The target was a DUF5085 family protein from Clostridium, or possibly one domain of it: MYTNPKDNLRFSNVVSKKVNFYYKNMEEEVNNFFKSITSKKLSAKGPFFYSINSLPMAEQVEGEFFMPIHEDLIFDLYDLDFHSYYSIENMVSTCIYEDIENNTELAYFNLITYINDNNLYQITPIFHIVSGDSSMRYVFVKIGVTERQKNRDAFK

The starting binder was a nanobody, numbered here sequentially along its chain: DVQLVESGGGLVQAGGSLRLSCAASGFTFRDPWMYWGRQAPGKGREWVSGIVGKKGSTAYASSVKGRFTISRDNAKNTLYLQMNNLKPEDTALYYCVKLEYSYDSPSGEYNNDAYWGQGTQVTVSS

This is the structural model for those sequences.
């Protein structure tokens, strides 16, 4: 599985919703998020992406759903947050091209192993950017990182 | 205290087999995120094989795929590496690693440290 060591996440005009749900209900929760966007007459631009803050593969998922929209100033959102831009730099990432359900935990394991082996430290939730269409679906998995403190004597 | 103790290394001729064990203690061995690494003399550390999750999903470095098999026994708190068709380039100190991964919701902080074993030497003669 290829790891991109220098990636980012950048989107304008993003609506989001913090979520907490039992993992088997994810499809329903995502559909409810999409309905909330359409009911407010917002125009989804995409891609849909989400973060998971809880432990990977935990049954109770704590996270956030995100949707870039075409509108640039929004009022009266109640249960949605608005970000005029959403940006994370210095990410490591990989892509899941097939068997997404079965390869998600392996993708997390590979990224966390990479972070540890390269003296890095995770500073953001795990982000999932759902890309492609019904004929070819793929998911970018991205984690924001920073360098761990190095031993000063190693540079003398 | 997490402790990892490797065993099963030794001297073997090329084409031979060895089975490494990693005895784990100091944590609940419930489908932990673990891997085998190795370090040859004068070289950096190389990731060899990992096993994760309830399904026991496995991954292998291309250099060992088809020759090495990772497994675990949760009842014995033990990680295994079956190494077949050994080659001189497999000569290394082999160590097991447990990934520590956690999230503290109040602080927003992640922990992605690791615990390392001391290693067991594998030497493959030509």

The site combined a helical face of the target, including E105, F109, I112 and N116, with a loop around P56 and the stretch from Q122 to P125. Binder CDR1 and CDR2 lay mainly against the helix, while CDR3 spanned all three regions. Every structure and effect on binding described here came from computation rather than experiment.

## Trial 1: R30S/D113Y

R30 in CDR1 had no stable contact, while D113 in CDR3 formed a salt bridge with target R148. The R30S/D113Y variant was predicted to engage the target more strongly than the starting design and became the current lead. S30 remained free, Y113 only grazed target N116, and binder N112 gained a hydrogen bond to the backbone of target I112. The salt bridge thus appeared dispensable.

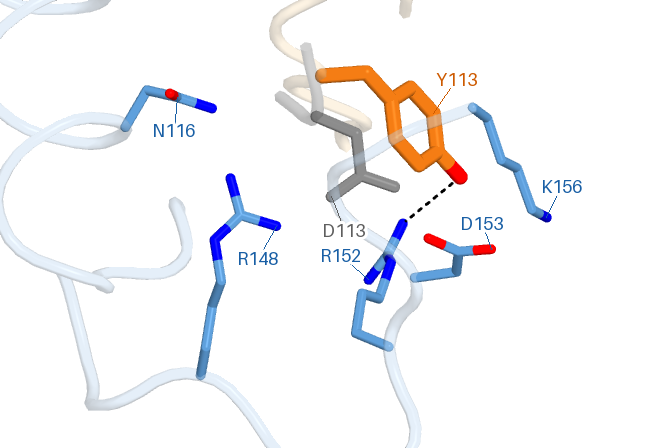
D113Y near target N116 and R148, with the old side chain gray, the new one orange and target residues blue. These views use one predicted model apiece and draw its polar contacts as dashes; a bond that most other predictions lack is treated as absent in the text.

## Trial 2: E100I/Y101L

In CDR3, E100 made no lasting contact, but Y101 rested against target L55, P56, I112 and Q122, hydrogen-bonding to the last. With E100I/Y101L included, the binder was expected to underperform the current lead, which was retained. The pose shifted, I100 stayed free and L101 kept only target P56. Leucine, shorter and without a hydroxyl, probably could not span the same surface.

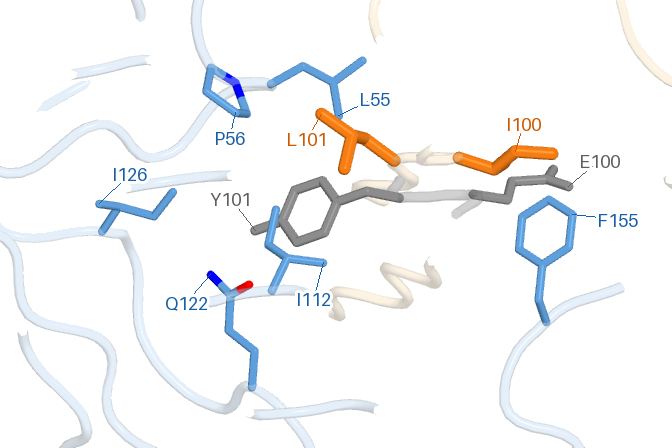
Y101L/E100I with target L55, P56, I112 and Q122.

## Trial 3: L99Y/Y110R/N112Q

Within CDR3, L99 sat against target F109, I112, T113 and N116, Y110 covered target Q122, T124 and P125, and N112 hydrogen-bonded to target I112, N116 and R148. Computationally, the variant bound very unfavorably compared with the current lead and was dropped. No reliable pose emerged, perhaps because several fitted side chains were enlarged or reshaped together.

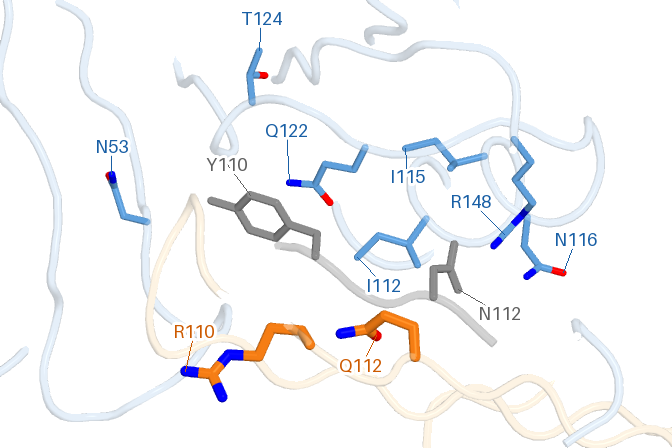
Y110R/N112Q laid onto the earlier design's pose, near target N116, Q122 and T124.

## Trial 4: V52A/Y101F/Y113E

V52 in CDR2 touched target L106 and F109, Y101 hydrogen-bonded to target Q122, and Y113 brushed target N116. Predicted affinity was greatly diminished, and the current lead stood. The binder could not be placed with confidence. Lost nonpolar bulk at 52 or the missing hydroxyl at 101 may have contributed.

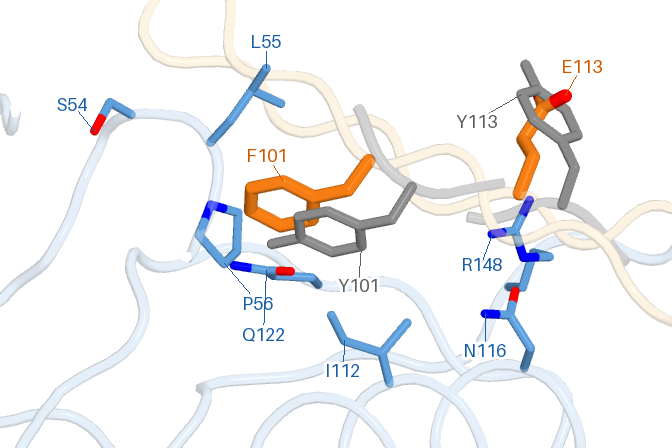
Y101F/Y113E near target P56, N116 and Q122.

## Trial 5: S102V/N112W

In CDR3, S102 skimmed target L55, while N112 lay against target N116 amid its hydrogen bonds. When S102V/N112W was introduced, the computed verdict for binding was impairment, so neither was kept. V102 made no lasting contact, and W112 met target P56 and I112 and hydrogen-bonded to Q122. Binder Y101 lost target I112, suggesting that the large indole competed for its space.

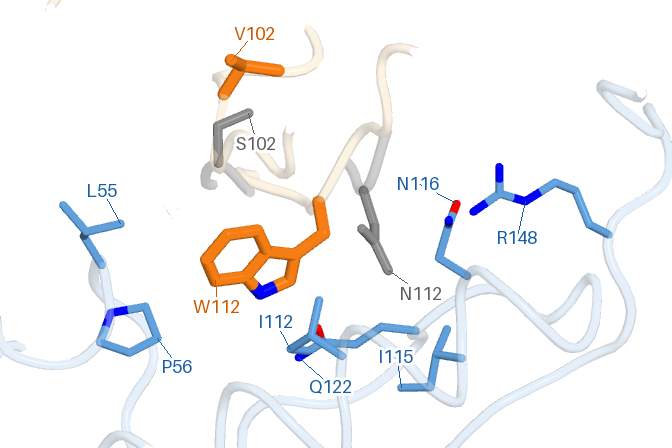
N112W/S102V with target P56, I112 and Q122.

## Trial 6: Y101F/A114P

Y101 bridged the target's P56 loop and Q122, and A114 in CDR3 lightly touched target N116. Here the substitutions sharply lowered predicted binding and were discarded. No dependable pose remained. Phenylalanine could not supply the hydrogen bond to target Q122, but proline may also have distorted CDR3.

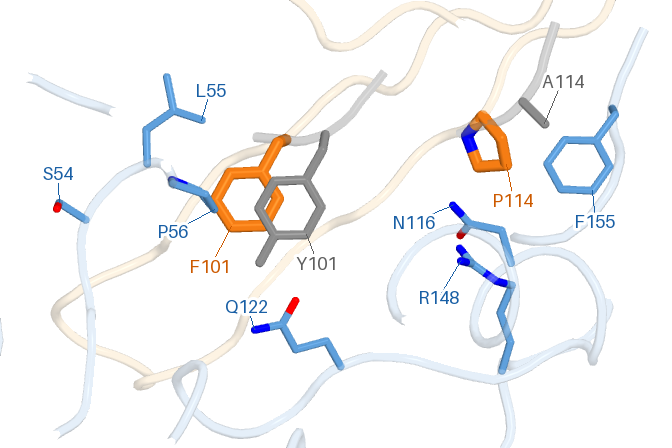
Y101F/A114P near target P56, N116 and Q122.

## Trial 7: Y101R/Y103F/N112P

Y101 and N112 both contacted target I112, and Y103, also in CDR3, leaned on target N53. The variant was predicted to engage the target far less strongly than the current lead and was set aside. Its placement was uncertain. Arginine plausibly suited the nonpolar target L55 and P56 poorly, and proline removed the hydrogen-bond donors at 112.

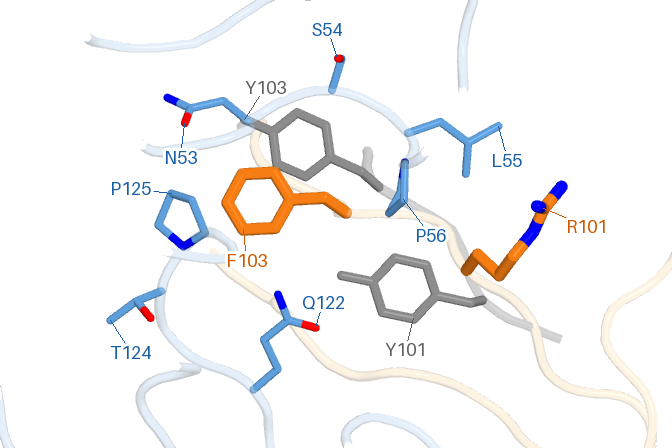
Y103F/Y101R near target N53, L55 and P56.

## Trial 8: Y35N/V52L/N112Y

Y35 in CDR1 met target F109 and T113 and hydrogen-bonded to D117, V52 also touched target F109, and N112 bonded to target N116. Carrying these substitutions, the binder was expected to fall far short of the current lead, which stayed. No credible complex formed in the model, possibly because the aromatic cover over target F109 was reduced.

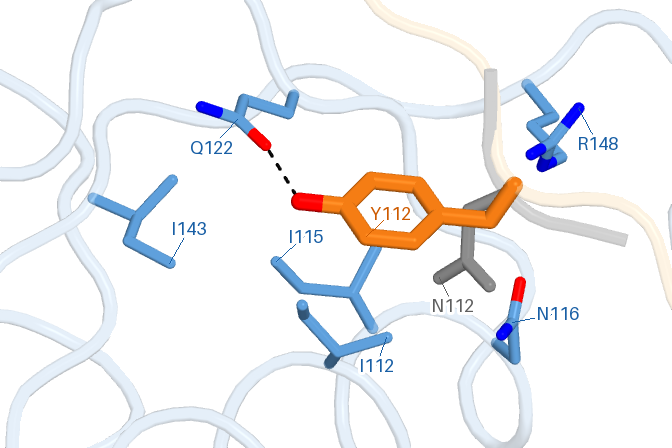
N112Y near target I112, N116 and R148.

## Trial 9: L99F/Y103T/N111Y

L99 fitted against the target helix around F109, Y103 touched target N53, and neighboring CDR3 residue N111 had no steady partner. In the calculation, the variant compared very poorly with the current lead and went no further. Its pose was unresolved. A ring at 99 may have crowded the helix, although the other changes could equally have mattered.

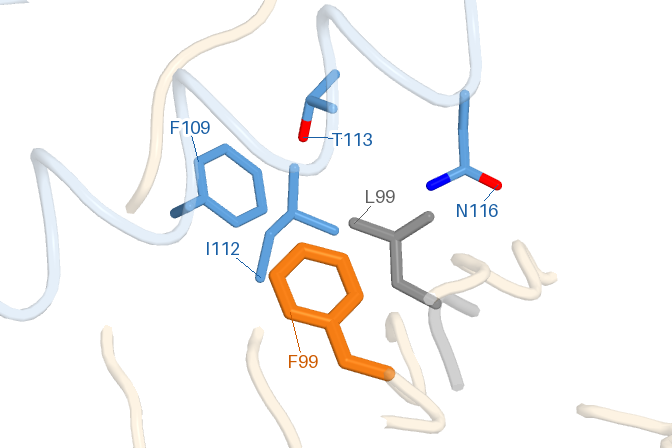
L99F beside target F109, I112, T113 and N116.

## Trial 10: Y103G/N112D

Y103 rested on target N53, and N112 hydrogen-bonded to the backbone of target I112. Modelled affinity dropped steeply, leaving the current lead in place. No trustworthy pose was found. Glycine may have loosened CDR3, while aspartate, unlike asparagine, could not donate a side-chain hydrogen bond to a backbone carbonyl.

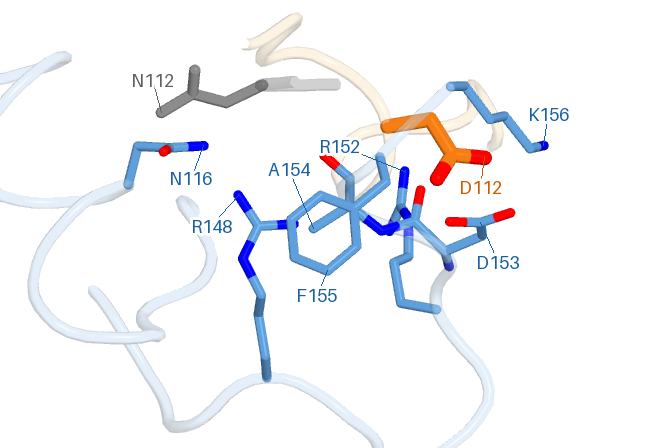
N112D laid onto the earlier design's pose, near target N116 and R148.

## Trial 11: Y103Q/Y113F

Y103 lay against target N53, whereas Y113 scarcely reached target N116. On introducing Y103Q/Y113F, the predicted verdict was severe impairment, and the pair was rejected. The binder had no well-defined placement. Since the change at 113 was conservative and peripheral, losing the ring at 103 seemed the likelier cause.

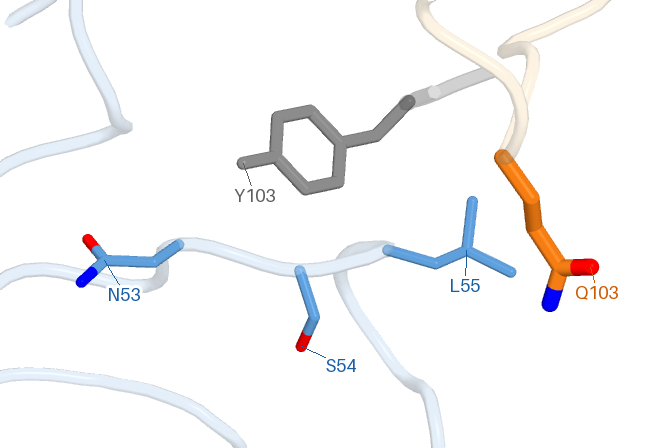
Y103Q beside target N53, S54 and L55.

## Trial 12: V52I/S57N/Y113F

V52 contacted target L106 and F109, S57 in CDR2 grazed target N102, and Y113 grazed target N116. This combination lowered predicted binding and was not adopted. F113 behaved like the tyrosine, I52 additionally reached target E105, and N57 hydrogen-bonded to that glutamate. However, binder W33 lost target E105 and binder K55 lost target N102, so the new contacts may simply have displaced existing ones.

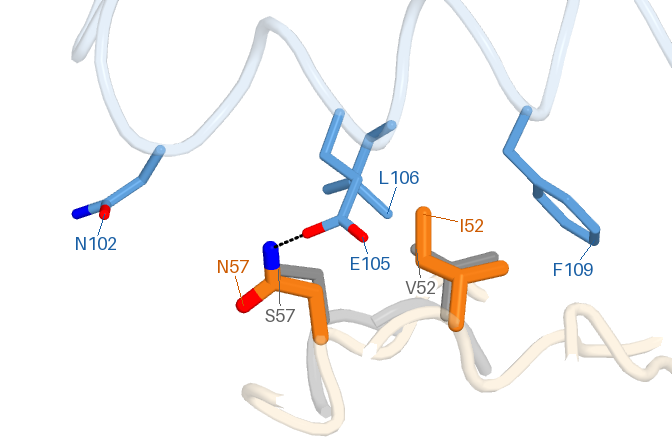
V52I/S57N with target N102, E105, L106 and F109.

## Trial 13: V52I/Y110H

V52 faced the target helix, and Y110 lay across target Q122, T124 and P125. The variant was modelled as engaging the target much more weakly than the current lead, which was kept. No reliable pose survived. Because V52I had allowed one in the preceding trial, suspicion fell on the smaller, more polar histidine.

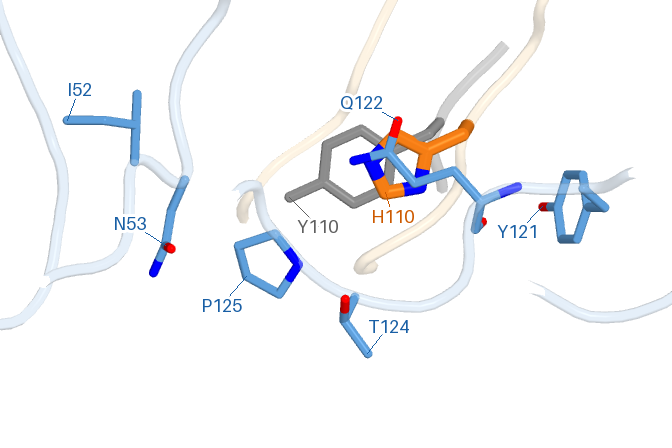
Y110H near target Q122, T124 and P125.

## Trial 14: S57H/Y101D/Y110F

S57 brushed target N102, while Y101 and Y110 both contacted target Q122. With these substitutions, the binder was expected to trail the current lead badly and was abandoned. Its position could not be established. A short, charged aspartate was probably a poor replacement for the ring against target L55 and P56.

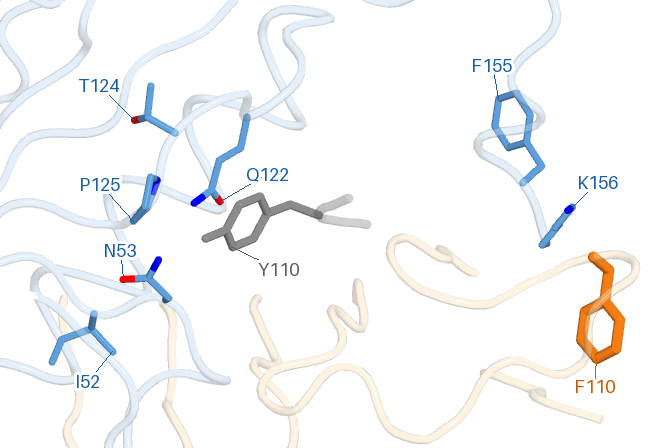
Y110F laid onto the earlier design's pose, near target Q122, T124 and P125.

## Trial 15: L99E/S102M/Y115F

L99 nestled against target F109 and I112, S102 skimmed target L55, and Y115 in CDR3 had no stable contact. Computationally, the variant bound far less favorably than the current lead and was not pursued. No convincing pose resulted, possibly because glutamate brought a charge to a nonpolar patch.

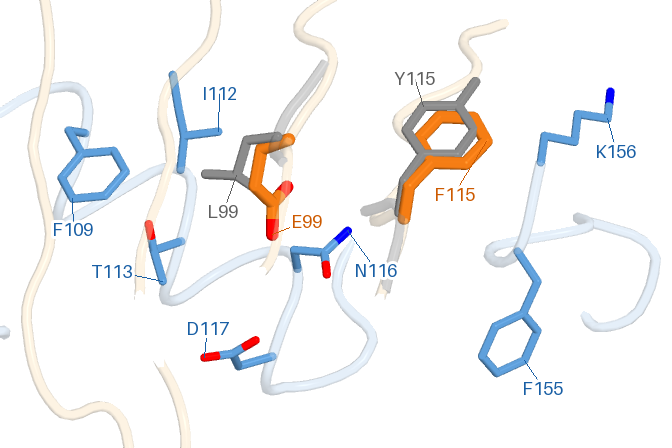
L99E/Y115F laid onto the earlier design's pose, near target F109, I112 and T113.

## Trial 16: K55R/Y113D/A114V

K55 in CDR2 hydrogen-bonded to target N102, while Y113 and A114 only grazed target N116. Predicted affinity improved, and this variant became the current lead. The pose shifted, with R55 lying against target Y23 and M57 and hydrogen-bonding to the latter's backbone. V114 met target T113 and N116, and D113 lightly touched target N116 and R148. Binder W47 gained target L106, while binder W33 lost target E105 and F109. Arginine's reach and valine's added nonpolar surface may both have helped.

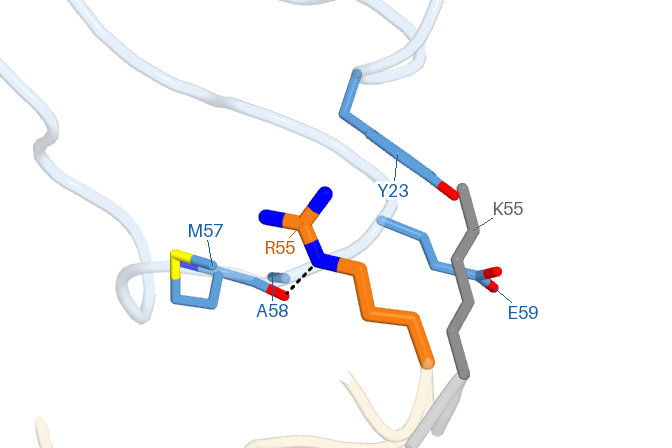
K55R with the old binder laid onto the new pose, beside target Y23, M57, A58 and E59.

## Trial 17: S57T/L99P/V114A

S57 now skimmed target M57 and E105, L99 contacted target F109 and I112, and V114 met target T113 and N116. Once these substitutions were introduced, the computed verdict was heavy impairment, and the current lead remained. None of the new residues held a steady contact. Shortening 99 and 114 probably removed support against the helix, and proline may have disturbed the base of CDR3.

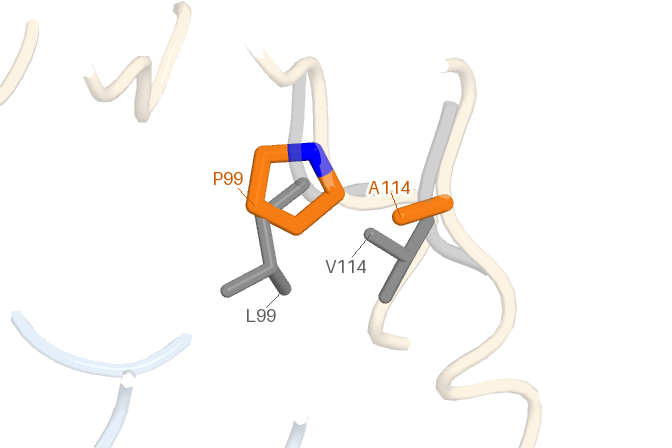
V114A/L99P with the old binder laid onto the new pose and no target residue close enough to be drawn.

## Trial 18: P32A/S57D/D113Y

P32 in CDR1 had no lasting contact, S57 grazed target M57 and E105, and D113 brushed target N116 and R148. Here the substitutions raised predicted binding and were carried forward. A32 stayed free, Y113 only skimmed target N116, and D57 settled against target M57, though near the like-charged E105. Binder R55 gained target A58 but lost its hydrogen bond to M57. These mixed changes did not clearly explain the gain.

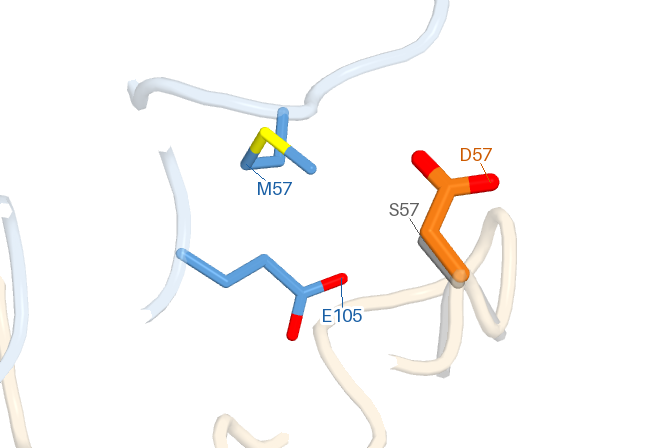
S57D beside target M57 and E105.

## The final design

The best design came from trial 18 and differed from the start by R30S/P32A/K55R/S57D/D113Y/A114V: DVQLVESGGGLVQAGGSLRLSCAASGFTFSDAWMYWGRQAPGKGREWVSGIVGKRGDTAYASSVKGRFTISRDNAKNTLYLQMNNLKPEDTALYYCVKLEYSYDSPSGEYNNYVYWGQGTQVTVSS

It was predicted to bind far better than the starting nanobody, with moderate confidence in the interface. Its framework also took part, with W47 and W116 against target F109 and K65 forming a salt bridge to target D99.

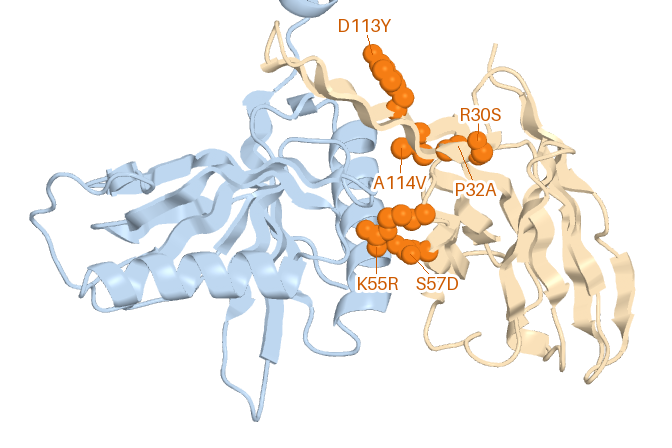
The whole final complex, with the target pale blue, the binder pale orange and side chains differing from the start as orange spheres.

## What the target favored

The predictions favored aromatic and aliphatic cover for the target helix around F109 and I112, supplied by binder W33, Y35 and L99, with a compact valine at 114 against target T113 and N116. They also favored tyrosines at 101, spanning target L55, P56 and Q122, and at 110, over target T124 and P125. Asparagine at 112 provided a small polar partner, finally for target Q122. In CDR2, the best design set V52, a long arginine at 55 and aspartate at 57 around target M57, while position 113 needed no salt bridge.

The changes to avoid were charge, proline or a ring at 99, and replacement of V52, Y101, Y103, Y110 or N112, all of which accompanied weaker predicted binding. Because substitutions always came in groups, these preferences remained inferences rather than isolated effects.